The target was a sulfurtransferase from Gammaproteobacteria, with the sequence: MNEQQASTAFDRDGFLNEPADWNETLAASIAQRDGINDLTPAHWKVLLSLREHYQRHHSPPLFRHICYVFEFERHCIEHLFPSQREPWRIAGLPNPGEETKTYM

The starting antibody Fv, with its heavy (HC) and light (LC) chains each numbered sequentially, was: VH: QVQLVQSGAEVKKPGSSVKVSCKASGYTFRYFDINWVRQAPGQGLEWMGRVLPIFKRTDYAEKFKKRVTITADKSTSTAYMELSSLRSEDTAVYYCARDSLSIGALAYWGQGTLVTVSS VL: EIVLTQSPDFQSVTPKEKVTITCSANSAVKKIYWYQQKPDQSPKLWVHGTSNLASGVPSRFSGSGSGTDFTLTINSLEAEDAATYYCHHNKEGSGTFGGGTKVEIK

Here is the predicted structure of the unmutated complex.
């Protein structure tokens, strides 16, 4: 993806415009923009879990549930990501809007 | 619908190798672990290992580590388990199974492949 | 390595009676999974997250426990419940099964 295509692929909040375009290379690119230069296996478990949950339910999961499923410590999201916004954006999920963002 | 379809039964001699296939459909193959579990006649379930196809990352049970090779071919959505230096005690049904990332369980199972090792 | 020990290995139980199966881990896990297997069939996910019944599992089944000690209960045994039950964990990237508990109708 060239630089021009990358700049039009995201909305002004940094969310992917077309979720079907998501792949592991794009996820790493978004993560780098969010200050995460190395996606560890734990990062990938969270990201892929978010995508599967959204595909099944069309809603955000409880992040503490993801930590529980993988036997991570209770606050694993805060240790892996700067906040709860980054994993949603890096997973290429649709922009949740202003009100949904507050509970993320 | 998630489906895992395995290759057919095999009869092998001691000292040879067997390679069992697991063809996946109904999901994006490269993003989910494929696990291999075996069951000898009248015995319990025994986890052998897994592969995450996107990174070709494998984890093997210590018991099998020196004899098992688990691979994945993303272009055909097929995982393989190869067990070498076969012995009679390797006679078992071999299952492939896929994780559910939302619950962490082996939610989807292949039909099993009987491998019989006899002289 | 986490080792799961199931008890008993075998139960023969009168219909409508309660069945209790235990699974003990040699170190703590956050949850256990249970699988049901009938002869000549693949295992089926039965309970996940210790206490959540998989789709289609009758409400007479329940799971409980924490730490190292977990239980699968059938509060009124039906004929179709005759099977072997396995507990499973997925901690530390490895997955191991308990030895299984075979339940038969007396």
């Amino acid at each position: 993806m060239n630089e021009q295509q990358a700049s039009t692929a995201f909305d002004r909040d940094g969310f992917l415009n077309e979720p079907a375009d998501w792949n592991e290379t794009l996820a790493a690119s978004i993560a780098q923009r969010d200050g995460i230069n190395d996606l560890t296996p734990a990062h990938w478990k969270v990201l892929l879990s978010l995508r599967e949950h959204y595909q099944r339910h069309h809603s955000p999961p409880l992040f503490r549930h993801i930590c529980y499923v993988f036997e991570f410590e209770r606050h694993c999201i805060e240790h892996l990501f700067p906040s709860q916004r980054e994993p949603w954006r890096i997973a290429g999920l649709p922009n949740p809007g202003e009100e949904t963002k507050t509970y993320m | 619908q998630v489906q895992l379809v395995q290759s057919g039964a095999e009869v092998k001699k001691p000292g040879s190798s067997v390679k069992v296939s697991c063809k996946a459909s109904g999901y994006t193959f490269r993003y989910f672990d494929i696990n291999w579990v075996r069951q000898a006649p009248g015995q319990g379930l025994e986890w052998m290992g897994r592969v995450l196809p996107i990174f070709k990352r494998t984890d093997y049970a210590e018991k099998f580590k020196k004899r098992v090779t688990i691979t994945a071919d993303k272009s055909t959505s097929t995982a393989y388990m190869e067990l070498s230096s076969l012995r009679s005690e390797d006679t078992a049904v071999y299952y492939c199974a896929r994780d559910s990332l939302s619950i962490g369980a082996l939610a989807y199972w292949g039909q099993g492949t009987l491998v019989t090792v006899s002289s | 390595e986490i080792v799961l020990t199931q008890s008993p290995d075998f139960q023969s139980v009168t219909p409508k009676e309660k069945v209790t199966i235990t699974c003990s881990a040699n170190s703590a896990v956050k949850k256990i999974y249970w699988y049901q297997q009938k002869p000549d069939q693949s295992p089926k996910l039965w309970v996940h997250g210790t206490s959540n019944l998989a789709s289609g599992v009758p409400s007479r089944f329940s799971g409980s426990g924490s730490g190292t000690d977990f239980t699968l209960t059938i509060n009124s045994l039906e004929a179709e419940d005759a099977a072997t039950y396995y507990c499973h964990h997925n901690k530390e990237g490895s997955g191991t099964f308990g030895g299984g508990t075979k339940v038969e109708i007396k």

All structures and outcomes described here were computed, and none has been checked by experiment.

The first variant, HC Gly104→Asn in CDR-H3, was predicted to destabilize the complex. The glycine had only grazed target Val69, and with asparagine the antibody could not be placed reliably on the target. So faint a contact does not explain the result, although the loop may need glycine's small size or backbone freedom.

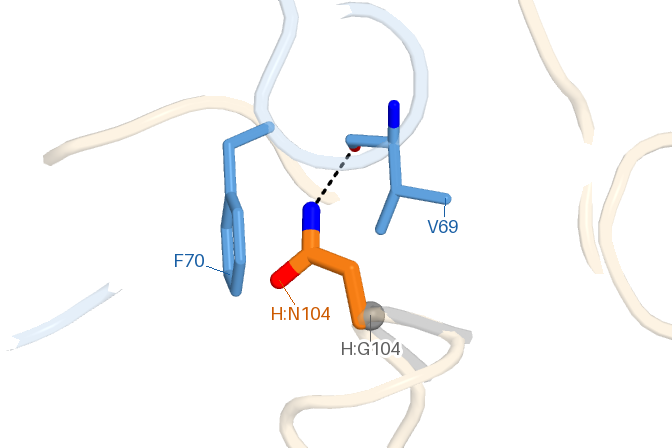
HC Gly104→Asn is shown near target Val69 and Phe70, with the old residue in gray, the new one in orange and target residues in blue. Dashes in these pictures mark polar contacts in a single prediction; the text follows the consensus of the predictions, so the two can differ.

LC Lys31→Trp, in CDR-L1, was predicted to destabilize the complex greatly. The lysine had lain against target Tyr68 and Val69, hydrogen-bonded to their backbones, and held target Glu71 through both a salt bridge and a backbone hydrogen bond. Tryptophan gave no dependable binding mode, plausibly because a bulky, neutral ring cannot stand in for a slender chain with a charged tip.

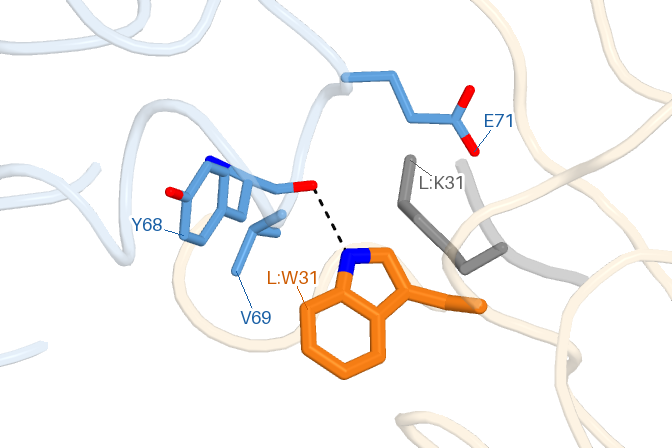
LC Lys31→Trp is shown with target Tyr68, Val69 and Glu71.

A large destabilization was also predicted for HC Phe32→Gly in CDR-H1. The ring had rested against target Glu52, and without it the antibody's placement became uncertain. Beyond removing that contact, glycine may have loosened a loop whose neighboring residues also reached the target.

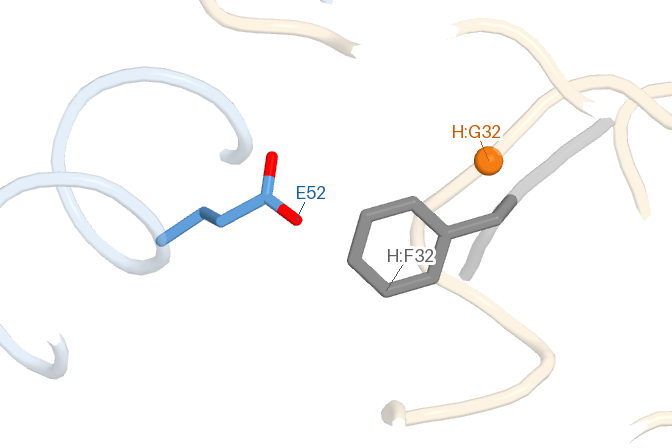
HC Phe32→Gly appears beside target Glu52.

In CDR-H3, HC Leu101→Gly was predicted to destabilize the complex severely. Leucine had nestled among target Leu48, Ser49 and Phe70, with backbone hydrogen bonds to target Ser49 and Glu52. No convincing bound structure emerged for the variant. Glycine retains the same backbone bonding groups, so the likely loss was the nonpolar side chain that seated the loop.

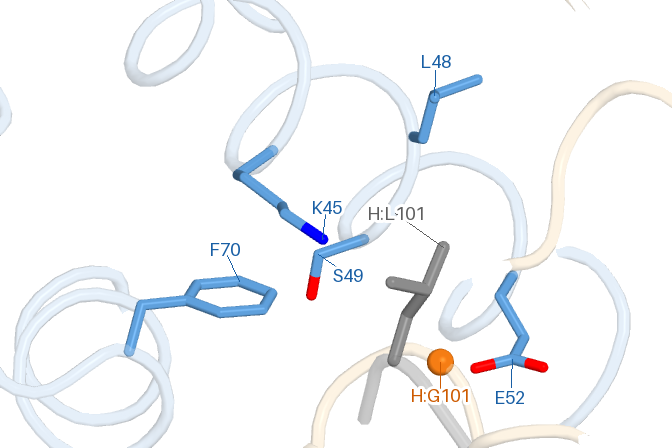
HC Leu101→Gly is overlaid on the parent's pose, with target Lys45, Leu48, Ser49, Glu52 and Phe70.

HC Leu101→Arg strongly destabilized the predicted complex as well, leaving no trustworthy arrangement to inspect. A long side chain was evidently not enough here. Arginine would bring a charge to the patch formed by target Leu48 and Phe70, where shedding its bound water would probably be costly.

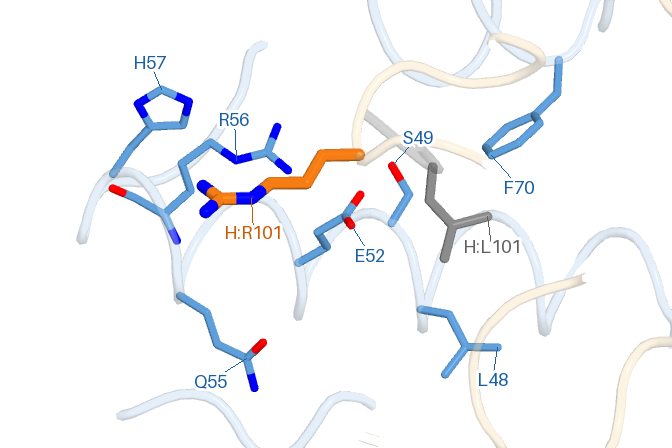
HC Leu101→Arg is overlaid on the parent's pose, with target residues including Leu48, Ser49, Glu52, Arg56 and Phe70.

For HC Tyr31→Trp in CDR-H1, the prediction was a much less stable complex. Tyrosine had fitted against target Trp22 and Leu48 while hydrogen-bonding to target Glu24. The variant's binding geometry was unresolved, but tryptophan is larger and holds its hydrogen-bond donor elsewhere, so it may have been unable to do both jobs.

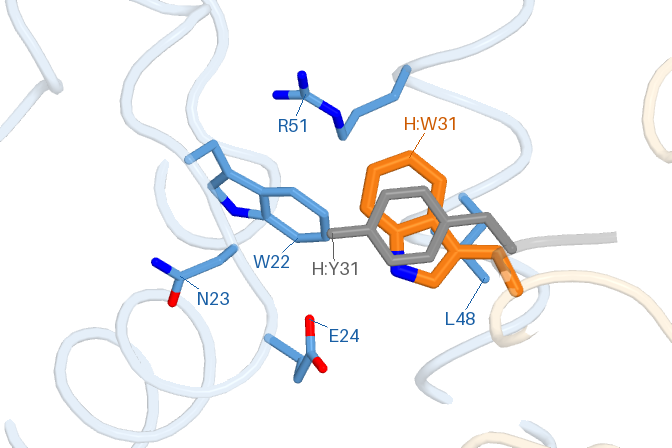
HC Tyr31→Trp is drawn among target Trp22, Asn23, Glu24, Leu48 and Arg51.

The adjacent mutation HC Arg30→Asn was predicted to destabilize the complex. Arginine had formed a salt bridge with target Glu24, which the shorter, neutral asparagine hardly reached. HC Tyr31 also lost its hydrogen bond to that glutamate. A new contact between HC Ile54 and target Trp44 apparently did not make up for these polar losses.

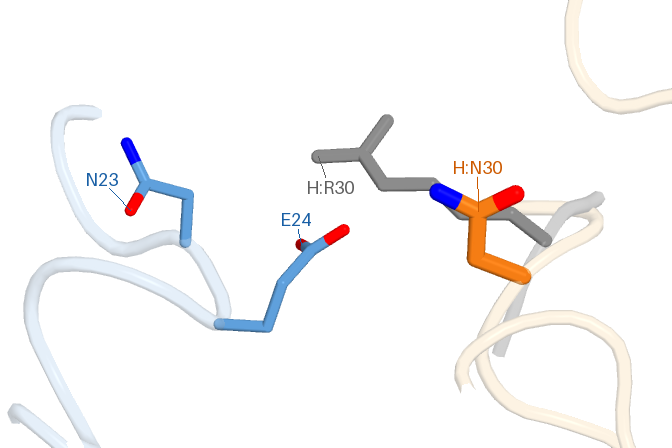
HC Arg30→Asn is shown beside target Asn23 and Glu24.

HC Ser100→His, in CDR-H3, lowered the predicted stability of the complex. Serine had only brushed target Glu52 and Arg56, whereas histidine leaned on Arg56 and hydrogen-bonded to it. HC Asp99 also gained a salt bridge with target Lys45, and HC Leu101 gained packing against target Glu52. These gains do not explain the outcome, a reminder that added contacts need not make a better interface.

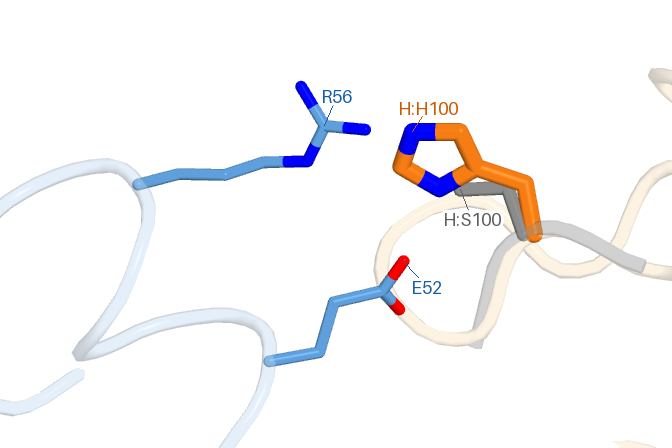
HC Ser100→His appears with target Glu52 and Arg56.

LC Lys91→Asp, in CDR-L3, was predicted to destabilize the complex sharply. Lysine had lain alongside target Glu71, and the variant had no well-defined position on the target. Although the lysine had made no salt bridge, putting a negative charge next to that glutamate probably introduced repulsion.

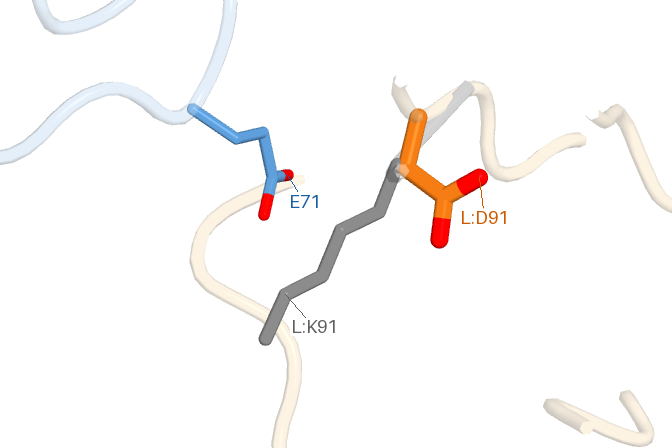
LC Lys91→Asp is drawn next to target Glu71.

Another charge reversal, HC Arg30→Asp, brought a large predicted destabilization. It removed the positive partner of target Glu24, and the complex could no longer be modelled with confidence. Aspartate fared worse than the similarly sized asparagine had, as would be expected if repulsion were added to the loss of attraction.

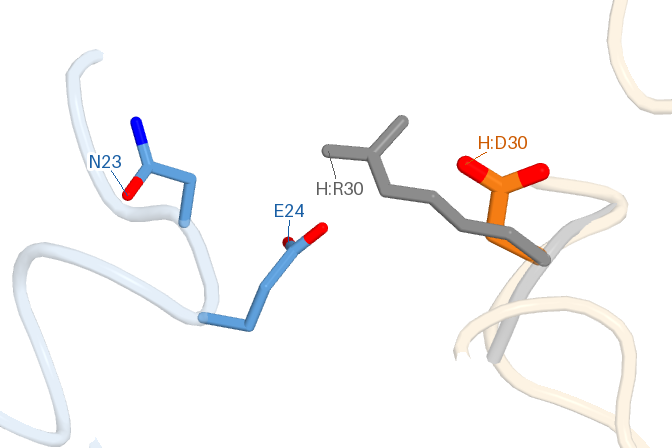
HC Arg30→Asp is overlaid on the parent's pose, near target Asn23 and Glu24.

With HC Asp33→Val in CDR-H1, the complex was predicted to be far less stable. Aspartate had formed a salt bridge with target Lys45, and valine yielded no reliable bound arrangement. A nonpolar side chain presumably left that lysine poorly compensated at the interface.

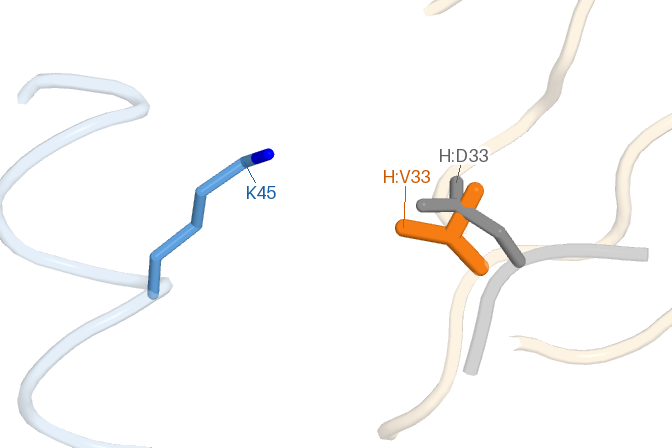
HC Asp33→Val is shown with target Lys45.

LC Lys31→Arg was predicted to destabilize the complex greatly, despite keeping the charge. The lysine's network with target Tyr68, Val69 and Glu71 gave way to an uncertain binding mode. Arginine's broad, flat guanidinium group may not fit where lysine's compact amino group met both the target backbone and a carboxylate. The starting design therefore remained the parent sequence.

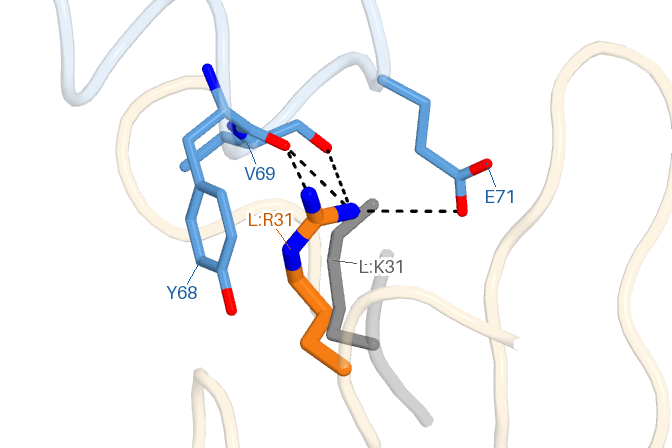
LC Lys31→Arg appears among target Tyr68, Val69 and Glu71.

HC Phe55→Val, in CDR-H2, was predicted to stabilize the complex. Valine kept the contact that phenylalanine had made with target Trp44. Around it, HC Ile54 also reached Trp44, HC Leu52 met target Pro41, and HC Asp99 formed a salt bridge with target Lys45. In exchange, HC Tyr31 lost its hydrogen bond to target Glu24, and target Glu52 lost both its salt bridge with HC Arg98 and its backbone hydrogen bond with HC Leu101. The smaller side chain may have let CDR-H2 settle more closely against the target. This variant became the parent sequence.

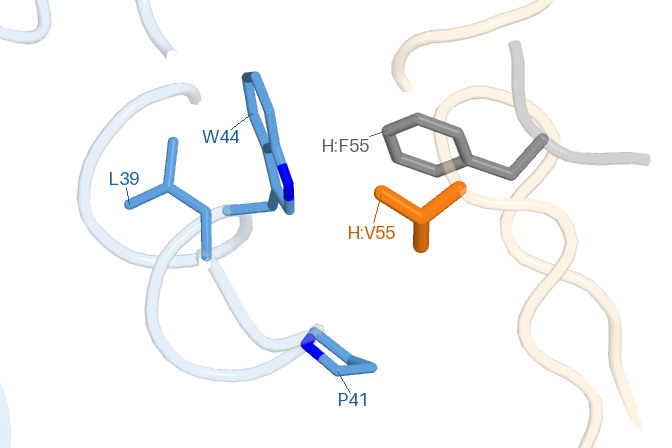
HC Phe55→Val is drawn with target Leu39, Pro41 and Trp44.

On that background, HC Ser102→Leu in CDR-H3 further stabilized the predicted complex. Serine had made hydrogen bonds in the starting design, but in the current parent it only skimmed target Glu52, His65 and Val69. Leucine lay against target Glu52, His53 and Arg56, whose carbon-rich portions can accommodate a nonpolar neighbor despite their polar groups. This seemingly outweighed the packing lost between HC Arg30 and target Glu24 and between HC Leu52 and target Pro41. The mutation was carried forward.

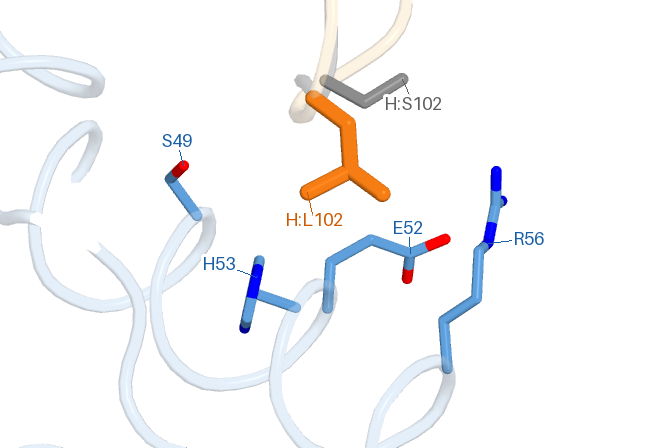
HC Ser102→Leu is shown with target Ser49, Glu52, His53 and Arg56.

Relative to this double mutant, LC Lys31→Ile was predicted to destabilize the complex. Isoleucine preserved the packing against target Tyr68 and Val69 and the backbone hydrogen bond to target Glu71. It lacked lysine's salt bridge and hydrogen bonds to the Tyr68 and Val69 backbones, and LC Asn90 also lost its bond to the Val69 backbone. Nonpolar contact thus seemed to supply only part of what this site needed, and lysine was retained.

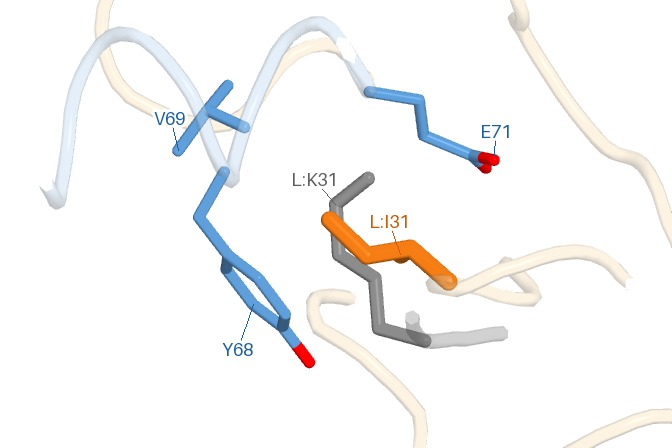
LC Lys31→Ile is drawn beside target Tyr68, Val69 and Glu71.

A more stable complex was predicted for HC Leu52→Met in CDR-H2. Leucine had made only glancing contact with target Trp44 and Leu48, while methionine rested on target Pro41, perhaps because its unbranched chain reaches farther and bends more freely. Target Glu24 also regained its packing with HC Arg30 and its hydrogen bond with HC Tyr31, so the benefit may have been partly indirect. Methionine joined the parent sequence.

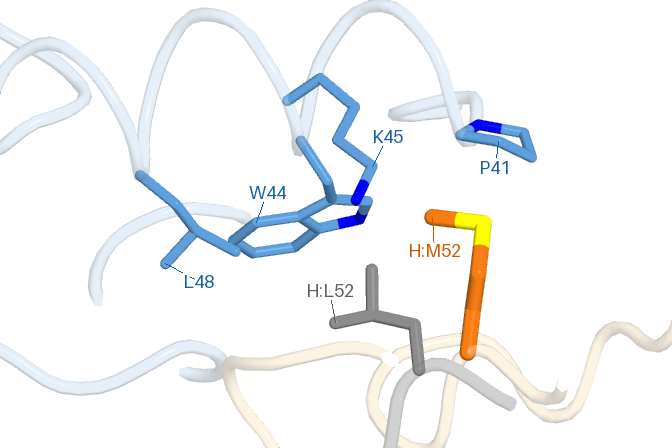
HC Leu52→Met appears among target Pro41, Trp44, Lys45 and Leu48.

HC Val55→Asn was predicted to destabilize the complex and was not kept. Where valine had sat against target Trp44, the polar asparagine scarcely touched the ring. HC Tyr31 again lost its hydrogen bond to target Glu24, and a new salt bridge from HC Lys74 to that glutamate apparently did not compensate. Taken with the phenylalanine result, this suggested that the position suited a side chain both compact and nonpolar.

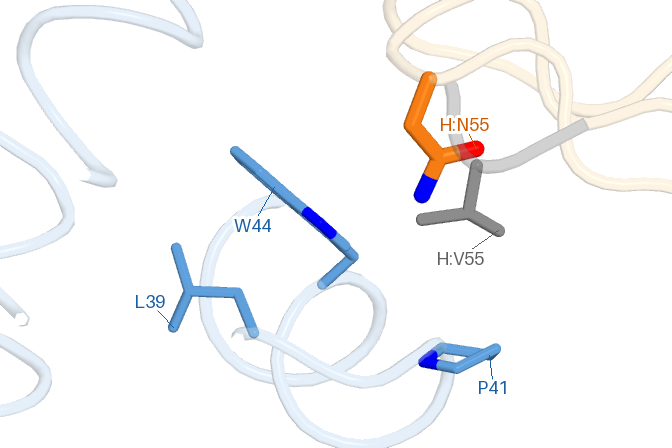
HC Val55→Asn is shown near target Leu39, Pro41 and Trp44.

The best design carried HC Leu52→Met/Phe55→Val/Ser102→Leu, which together were predicted to stabilize the complex greatly relative to the start, with a confidently modelled interface. Its sequence was: VH: QVQLVQSGAEVKKPGSSVKVSCKASGYTFRYFDINWVRQAPGQGLEWMGRVMPIVKRTDYAEKFKKRVTITADKSTSTAYMELSSLRSEDTAVYYCARDSLLIGALAYWGQGTLVTVSS VL: EIVLTQSPDFQSVTPKEKVTITCSANSAVKKIYWYQQKPDQSPKLWVHGTSNLASGVPSRFSGSGSGTDFTLTINSLEAEDAATYYCHHNKEGSGTFGGGTKVEIK

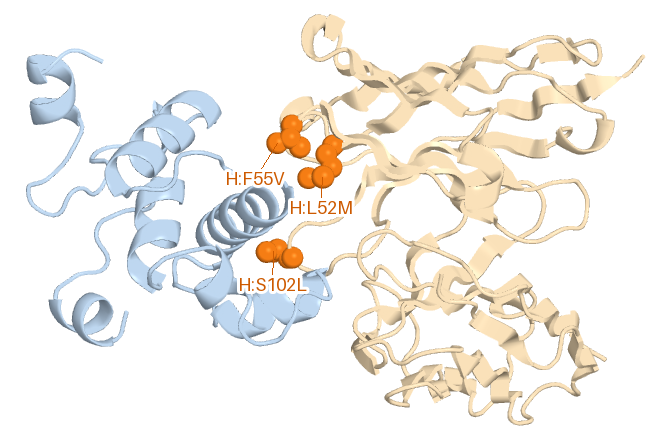
The whole final complex is shown with the target in pale blue, the binder in pale orange and the side chains that differ from the start as orange spheres.

Against this target, the predictions favored well-matched charges alongside closely fitted nonpolar side chains. The charged anchors were HC Arg30 for target Glu24, HC Asp33 for target Lys45, and LC Lys31 for target Glu71 and the nearby backbone, with LC Lys91 beside the same glutamate. HC Tyr31 and HC Leu101 covered the surface around target Leu48. The gains came from aliphatic residues: a compact valine at HC 55 against target Trp44, a flexible methionine at HC 52 reaching target Pro41, and a leucine at HC 102 along target Glu52, His53 and Arg56.

The predictions disfavored acidic residues facing target Glu24 or Glu71, neutral replacements for the charged anchors, and polar or charged side chains at HC 55 and HC 101. They also argued against cutting HC Phe32 or HC Leu101 back to glycine, and against the larger residues tried at HC Ser100 and HC Gly104. Even conservative-looking changes, such as tryptophan for HC Tyr31 or arginine for LC Lys31, carried a large predicted cost.